# Reading a minibinder's interface with a PIN domain

The target is a PIN domain-containing protein from Verrucomicrobiota.

Target sequence: MRLLDSNVVIYATQPSNAWLRGDMLSQPFAISQATRVEVLGWHRITPEDLRDLETFLEAGILLSITDAIADRAMRLRQEKKMSLGDAFIAATALEFDCELVTRNTDDYKHIAGLRLLNPFDQMPAALS

Starting binder: DENRRGFKAALKLLKEDGITEEAAAEYFTRFLKERMKLYLKMQGIDVDGDPFELSEEDIKKLPPKLRREYFEDKKDVAYYEKKAEKLRKQ

Predicted starting complex, target first:
């Protein structure tokens, strides 16, 4: 199971990244409620972007932030400086044994047991 | 309902890439199965195969809301599997 970070969700809805959207839809993917809040909660979001993002997110498995996820996120932030969003996403991936899909793998490399995938490392050269 | 919205979302996105309605039904069948595996994992139930083949004992342990969703999603999986099969024969 792949868990998408906020930036990957945004990239996947852009017309120039149809290859990424197709790859994410090749099998079921997961998203955190924290990602949903971050992506859809932008105060300047346009109605068009909202529709596109909502449609993409509805094709994914929405994972709630449980007490176990919150406890793990707390421990991760105690070990090393992390944003609240990054800590929740990493904790969610660990609790559900997901591979975290992110363009910023360096932000998570310190976390033991967390599998990381940068989908842009696999971008077809003809589309770059 | 929520599952129909999810199917419509998958269908819309897959059609943009030239993917068939059969492929959308197959994707959504996998989606419902994988989502139920994740929900069951939150209950301490690990499933390697079909999540909709739980024992009666395990079903009784589910919270009432999840148990209702379990049977609703089981029905929807059967519907979308049959839909995909019909579309393959066209």
């Amino acid at each position: 199971m792949r868990l998408l970070d906020s930036n990957v969700v945004i990239y996947a809805t852009q017309p120039s990244n149809a290859w990424l959207r197709g790859d994410m839809l090749s099998q079921p993917f997961a998203i955190s409620q924290a990602t949903r809040v971050e992506v859809l909660g932008w105060h300047r979001i346009t109605p068009e972007d909202l529709r596109d993002l909502e449609t993409f997110l509805e094709a994914g498995i929405l994972l709630s932030i449980t007490d176990a996820i919150a406890d793990r996120a707390m421990r991760l932030r105690q070990e090393k400086k992390m944003s609240l969003g990054d800590a929740f996403i990493a904790a969610t991936a660990l609790e559900f044994d997901c591979e975290l899909v992110t363009r910023n793998t360096d932000d998570y490399k310190h976390i033991a047991g967390l599998r990381l995938l940068n989908p842009f490392d696999q971008m077809p050269a003809a589309l770059s | 309902d929520e599952n129909r919205r999810g199917f419509k979302a998958a269908l819309k996105l897959l059609k943009e890439d030239g993917i068939t309605e059969e492929a959308a039904a197959e994707y959504f069948t996998r989606f419902l199965k994988e989502r139920m595996k994740l929900y069951l994992k939150m209950q301490g139930i690990d499933v390697d195969g079909d999540p909709f083949e739980l024992s009666e004992e395990d079903i009784k342990k589910l919270p009432p809301k999840l148990r209702r969703e379990y049977f609703e999603d089981k029905k929807d999986v059967a519907y979308y599997e049959k839909k995909a099969e019909k579309l393959r024969k066209q």

Every structure and every shift in binding described here is computed, and none has been measured.

## Helix 2 beside the target's N-terminus

Binder E34, on helix 2, rests against target M1 and P28. What happens when E34W puts a tryptophan there?

Prediction: The design is a far poorer predicted binder. W34 cannot be placed with confidence, so there are no new contacts to interpret, though a bulky ring may be a poor substitute for an acid here. The starting design remains the template, the design on which the next step builds.

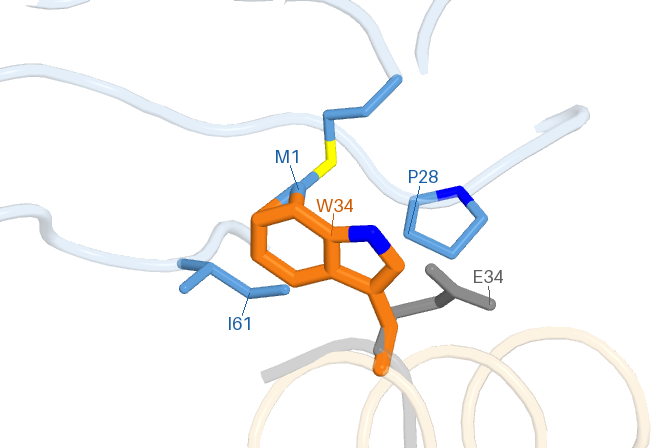
E34W beside target M1, P28 and I61, with the old side chain in gray, the new one in orange and target residues in blue. Only one of the repeated predictions is pictured each time, with dashes for its possible hydrogen bonds; the text goes by what most predictions agree on, which may be fewer bonds.

Binder K12, on helix 1, only grazes target T55. What if K12H is paired with E34R, at the position facing target M1 and P28?

Prediction: Predicted affinity decreases, and the template stays. H12 still only grazes target T55, while R34 keeps both partners and adds target I61. Elsewhere, binder R30, L38 and K41 lose their packing against target Q27, L63 and F96, respectively. Reversing the charge at 34 may unsettle helix 2, but the effects of the two changes cannot be separated.

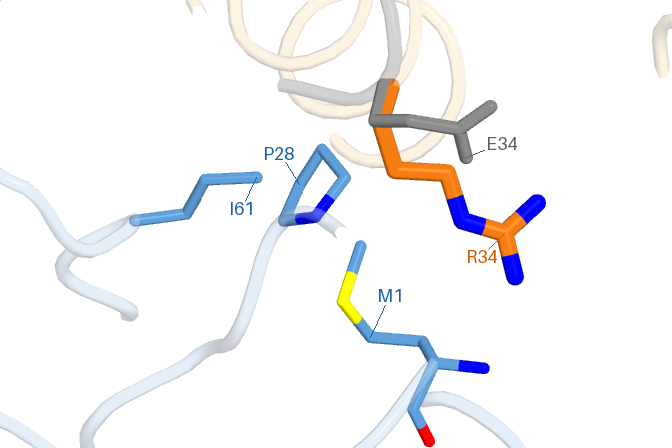
E34R with target M1, P28 and I61.

## The rim of the interface and beyond

Binder D17, on helix 1, just brushes target A18, R21 and G22, while binder L40, on helix 2, has no lasting partner on the target. What do D17F and L40A do together?

Prediction: The pair is predicted to improve binding, and both enter the template. F17 settles against target A18, R21 and G22, while A40 stays out of contact. Binder R30 trades packing for a hydrogen bond with target Q27, and binder Y39 bonds to the backbone of target L62. Binder R5 loses its salt bridge to target E58, and binder L14 leaves target L25. The target's small alanine and glycine plausibly leave room for a ring to lie on their helix, although this step alone cannot assign the credit.

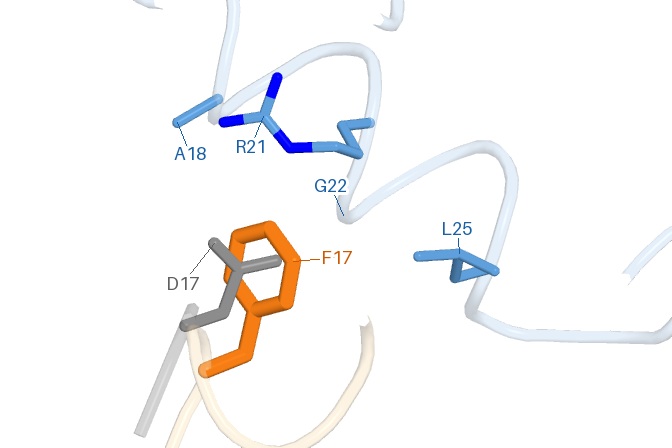
D17F with target A18, R21, G22 and L25.

Binder E72 sits on helix 4, out of touch with the target. What follows from reversing its charge with E72R?

Prediction: Predicted affinity is higher, and the change is kept. R72 makes no stable contact either, but the salt bridge from binder R5 to target E58 returns. An indirect effect on charge balance or helix placement is possible, but local contacts offer no explanation.

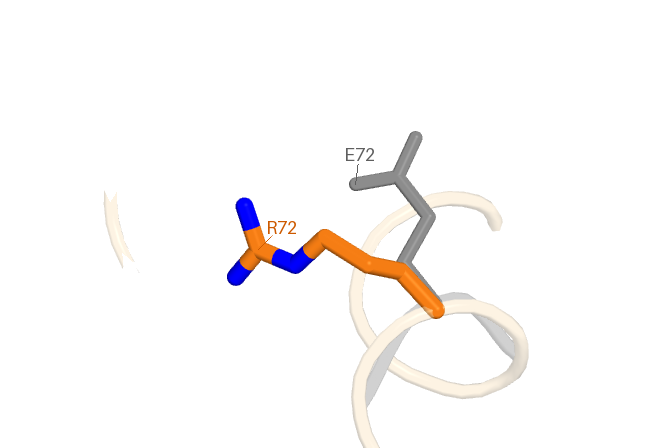
E72R, with no target residue near enough to draw.

Binder K41, on helix 2, leans on target F96. How does K41R, which preserves the positive charge, fare?

Prediction: This design is superior by the score and becomes the template. R41 itself has no steady hold on the target. Binder Y39, however, now lies against target L63 and hydrogen-bonds to the backbone of target S64, and binder A9 reaches target A59. In exchange, binder L38 and M42 leave target L63, and binder Y27 loses its bond to the backbone of target A59. The gain may come from this reseating of the interface.

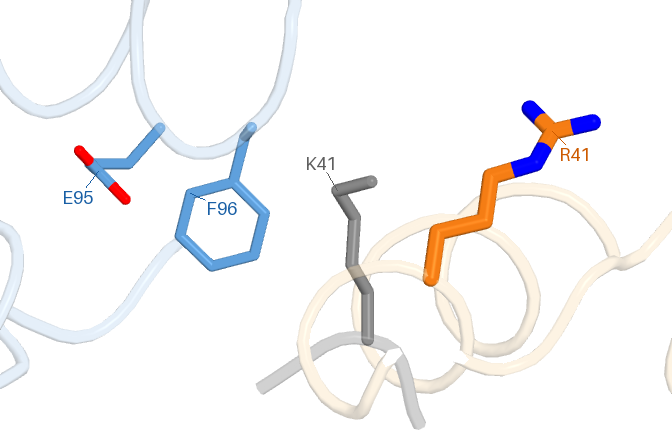
K41R with target E95 and F96.

## Helix 1 against the target's helices

Binder L13 nestles among target L25, T55 and F56. What does L13K do?

Prediction: Predicted affinity decreases sharply, so leucine stays. K13 keeps target L25 and F56, loses T55 and comes up against target R21. Binder Y39 also gives up its contacts with target L63 and the S64 backbone. The likely cost is placing a positive charge on a greasy patch, right beside another positive charge.

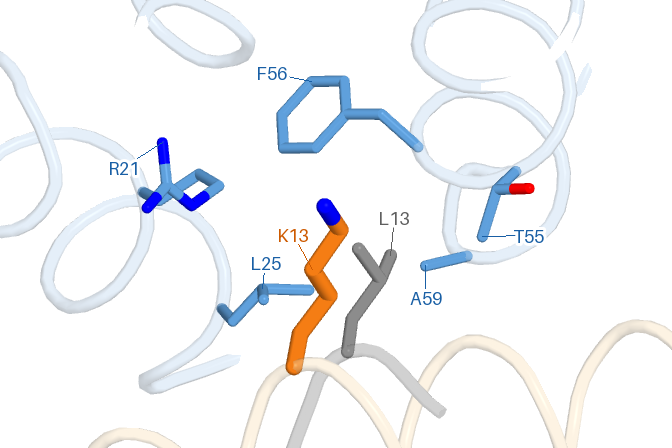
L13K with target R21, L25, T55, F56 and A59.

Binder F17 covers target A18, R21 and G22. What if F17N exchanges the ring for an amide?

Prediction: The result is a poorer predicted binder, and the template keeps F17. N17 merely skims target A18 and G22, and binder A9, R30 and F31 lose contacts, though a few form elsewhere. A short polar side chain probably cannot replace the ring's broad surface.

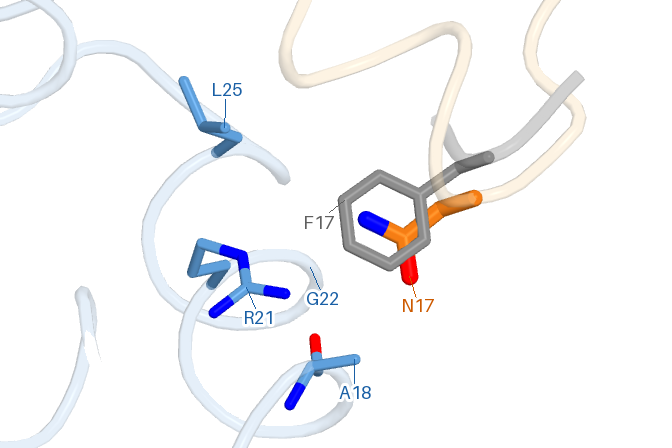
F17N with target A18, R21, G22 and L25.

## Helix 2 across the target's strand and loops

Binder L38 touches target M1, I61 and F96. How does L38M compare?

Prediction: Predicted affinity is about the same, and the template is unchanged. M38 holds target M1 and F96 and swaps I61 for L63. This hydrophobic patch seems to accept either nonpolar shape.

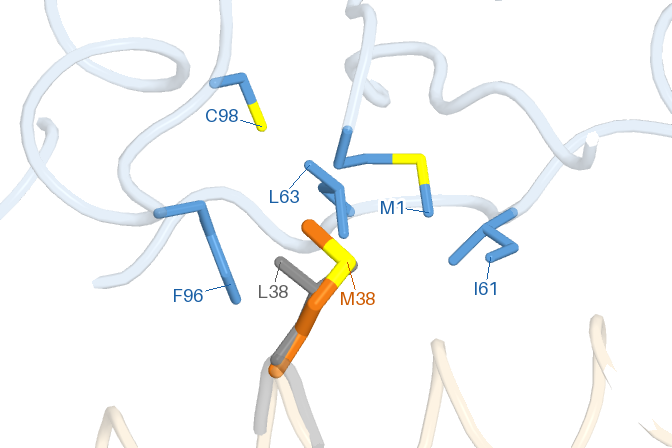
L38M with target M1, I61, L63, F96 and C98.

Binder Y27 lies along target Q27 and P28. What happens when Y27F removes its hydroxyl?

Prediction: The design is roughly level by the score, and tyrosine stays. F27 meets the same target residues. The ring appears to be enough, consistent with the template having already lost the hydrogen bond from binder Y27 to target A59.

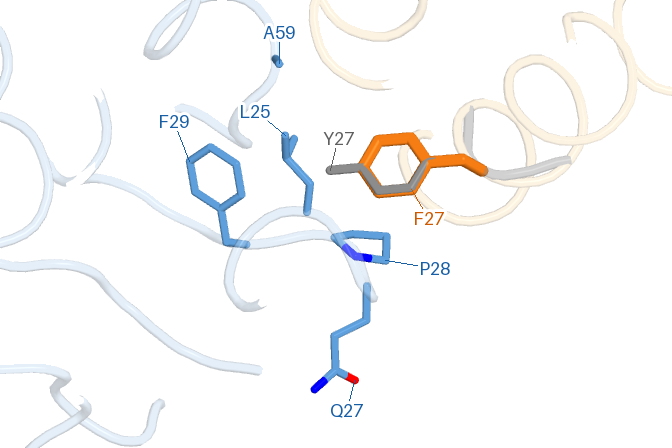
Y27F with target L25, Q27, P28, F29 and A59.

Binder R30 hydrogen-bonds to target Q27 and rests on target P28. What comes of removing its side chain with R30G?

Prediction: Modelled binding hardly moves, and the template keeps arginine. G30 retains only a faint touch on target P28. The lost bond may be worth little, as is common where water can satisfy the same polar groups.

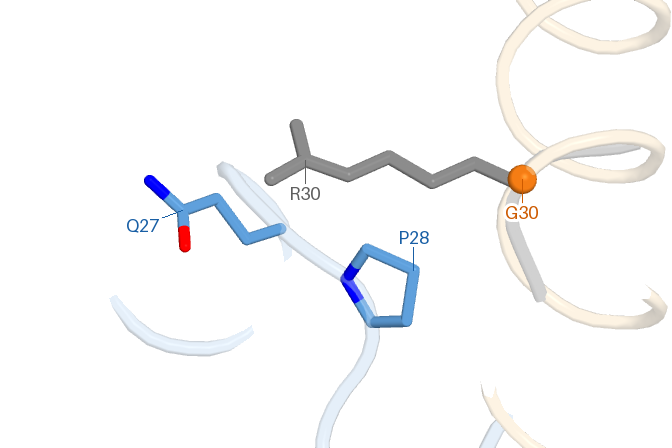
R30G with target Q27 and P28.

Binder F31 sits over target P28, G60 and I61. What does F31L bring?

Prediction: It gives a comparable predicted binder and is not carried forward. L31 reaches the same residues, and binder Y27 regains its bond to the backbone of target A59. Nonpolar coverage seems to matter more here than aromaticity.

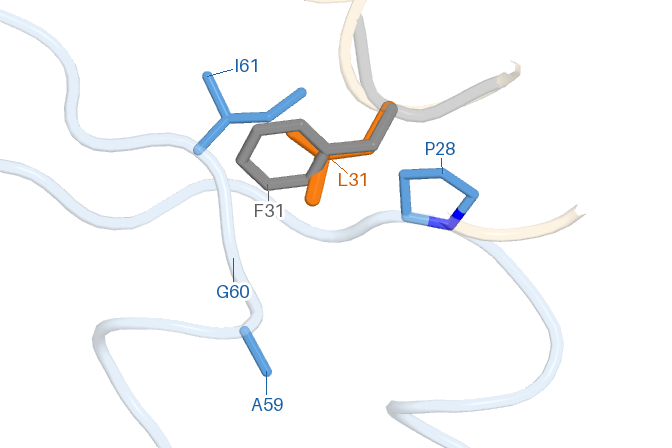
F31L with target P28, A59, G60 and I61.

## Around target T55, I61 and M1

Binder A9, on helix 1, fits against target T55, E58 and A59. What is the effect of A9E?

Prediction: The change is predicted to impair binding severely, and alanine stays. E9 forms a hydrogen bond with target T55 and still touches E58, but loses A59. Binder Y39 also loses its hold on target L63 and S64. A longer acidic side chain probably crowds this close approach and repels target E58, outweighing the new bond.

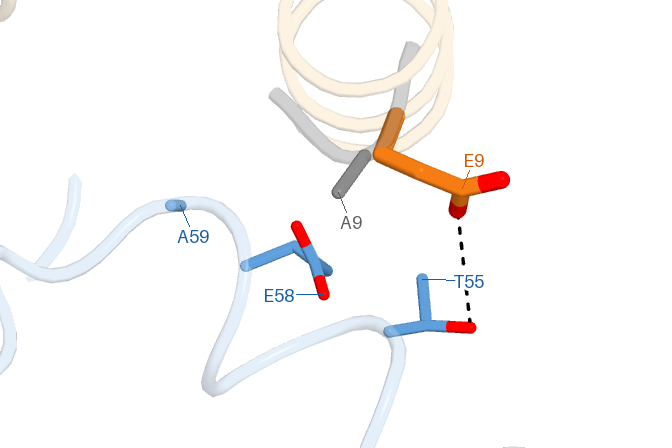
A9E with target T55, E58 and A59.

Binder R35, on helix 2, lies against target I61. How does the hydrophobic replacement R35V fare?

Prediction: It is far inferior by the score and is dropped. V35 still touches target I61, but binder L38 loses target M1 and I61, and binder A9 loses target T55. Valine is short, branches near the backbone and is less suited to helices, so it may disturb how helix 2 sits. Its own contact does not explain the loss.

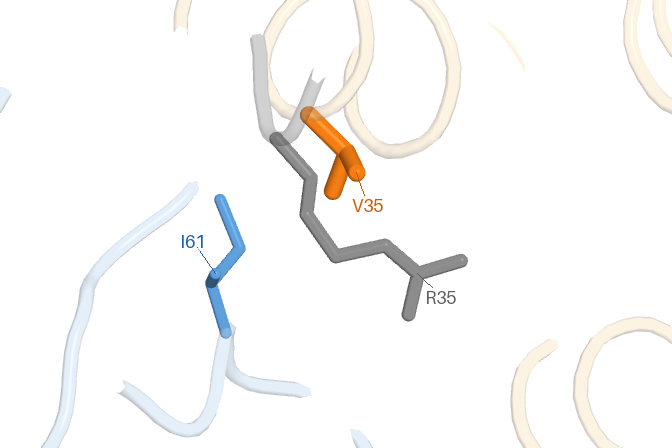
R35V with target I61.

In the current template, binder E34 contacts only target M1. What if E34D shortens it?

Prediction: Predicted affinity is essentially unchanged, and glutamate stays. D34 keeps the contact with target M1. Set beside the tryptophan and arginine steps, this suggests that an acid of either length suits the position.

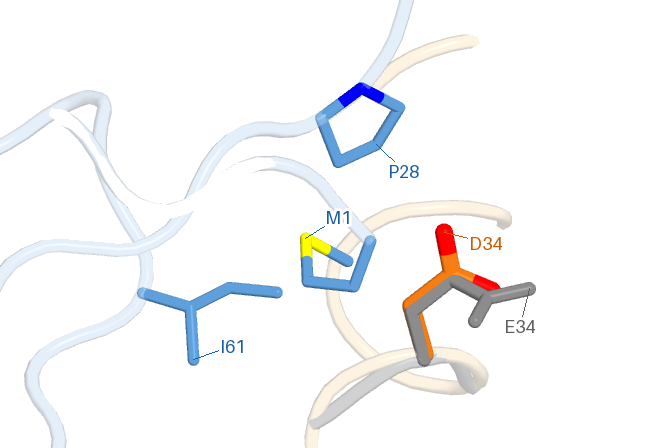
E34D with target M1, P28 and I61.

## The target helix at A18 and G22

The ring of binder F17 spans target A18, R21 and G22. What happens when F17A leaves a methyl group there?

Prediction: Predicted affinity is lower, so F17 remains. A17 makes no lasting contact, and binder A9, R30 and F31 lose contacts just as they did with asparagine. Being nonpolar is apparently insufficient without reach.

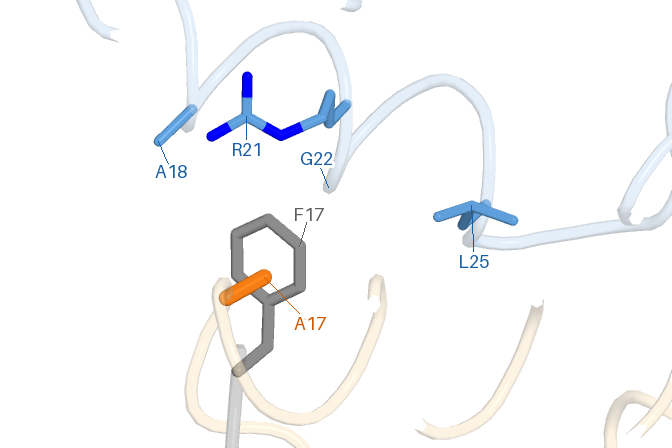
F17A with target A18, R21, G22 and L25.

And what if F17T offers threonine to that same patch of target A18, R21 and G22?

Prediction: The design is a much poorer predicted binder, and the template stands. T17 rests only on target G22. Binder A9, R30 and F31 again lose contacts, although binder L14 and Y27 regain theirs with target L25 and A59. Lost coverage probably underlies every replacement of F17, and threonine's weak helix preference may add to it, but the contacts do not explain the larger drop.

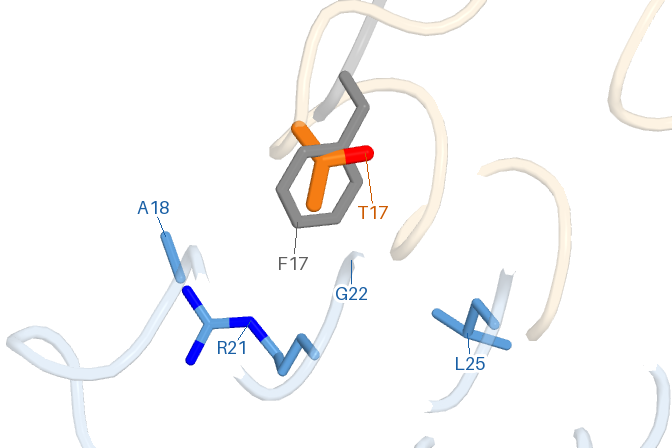
F17T with target A18, R21, G22 and L25.

## The interface as a whole

The best design overall carries D17F, L40A, K41R and E72R. It is a far better predicted binder than the start, and its interface is modelled with confidence.

Final binder: DENRRGFKAALKLLKEFGITEEAAAEYFTRFLKERMKLYARMQGIDVDGDPFELSEEDIKKLPPKLRREYFRDKKDVAYYEKKAEKLRKQ

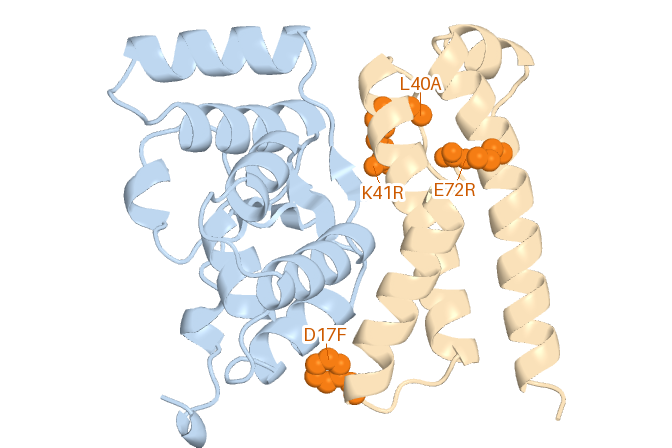
The final complex, with the target in pale blue, the binder in pale orange and side chains that differ from the start as orange spheres.

On binder helix 1, the predictions favor a small residue at 9 against target T55, E58 and A59, a hydrophobic one at 13 against target L25 and F56, and a broad ring at 17 over target A18, R21 and G22. Binder R5 and E16 add salt bridges to target E58 and R21, though neither position is varied.

On binder helix 2, they favor arginine over valine at 35, arginine over lysine at 41, and an acid at 34. Either nonpolar residue tried serves at 31 and 38, near target I61, while 27 accepts either ring and 30 tolerates even glycine. Binder Y39, also unvaried, ties the helix to target L62, L63 and S64. Away from the interface, arginine is favored over glutamate at binder position 72.

The predictions argue against lysine at 13, glutamate at 9, short side chains at 17, tryptophan at 34 and valine at 35, even where the new binder residue still touches the target.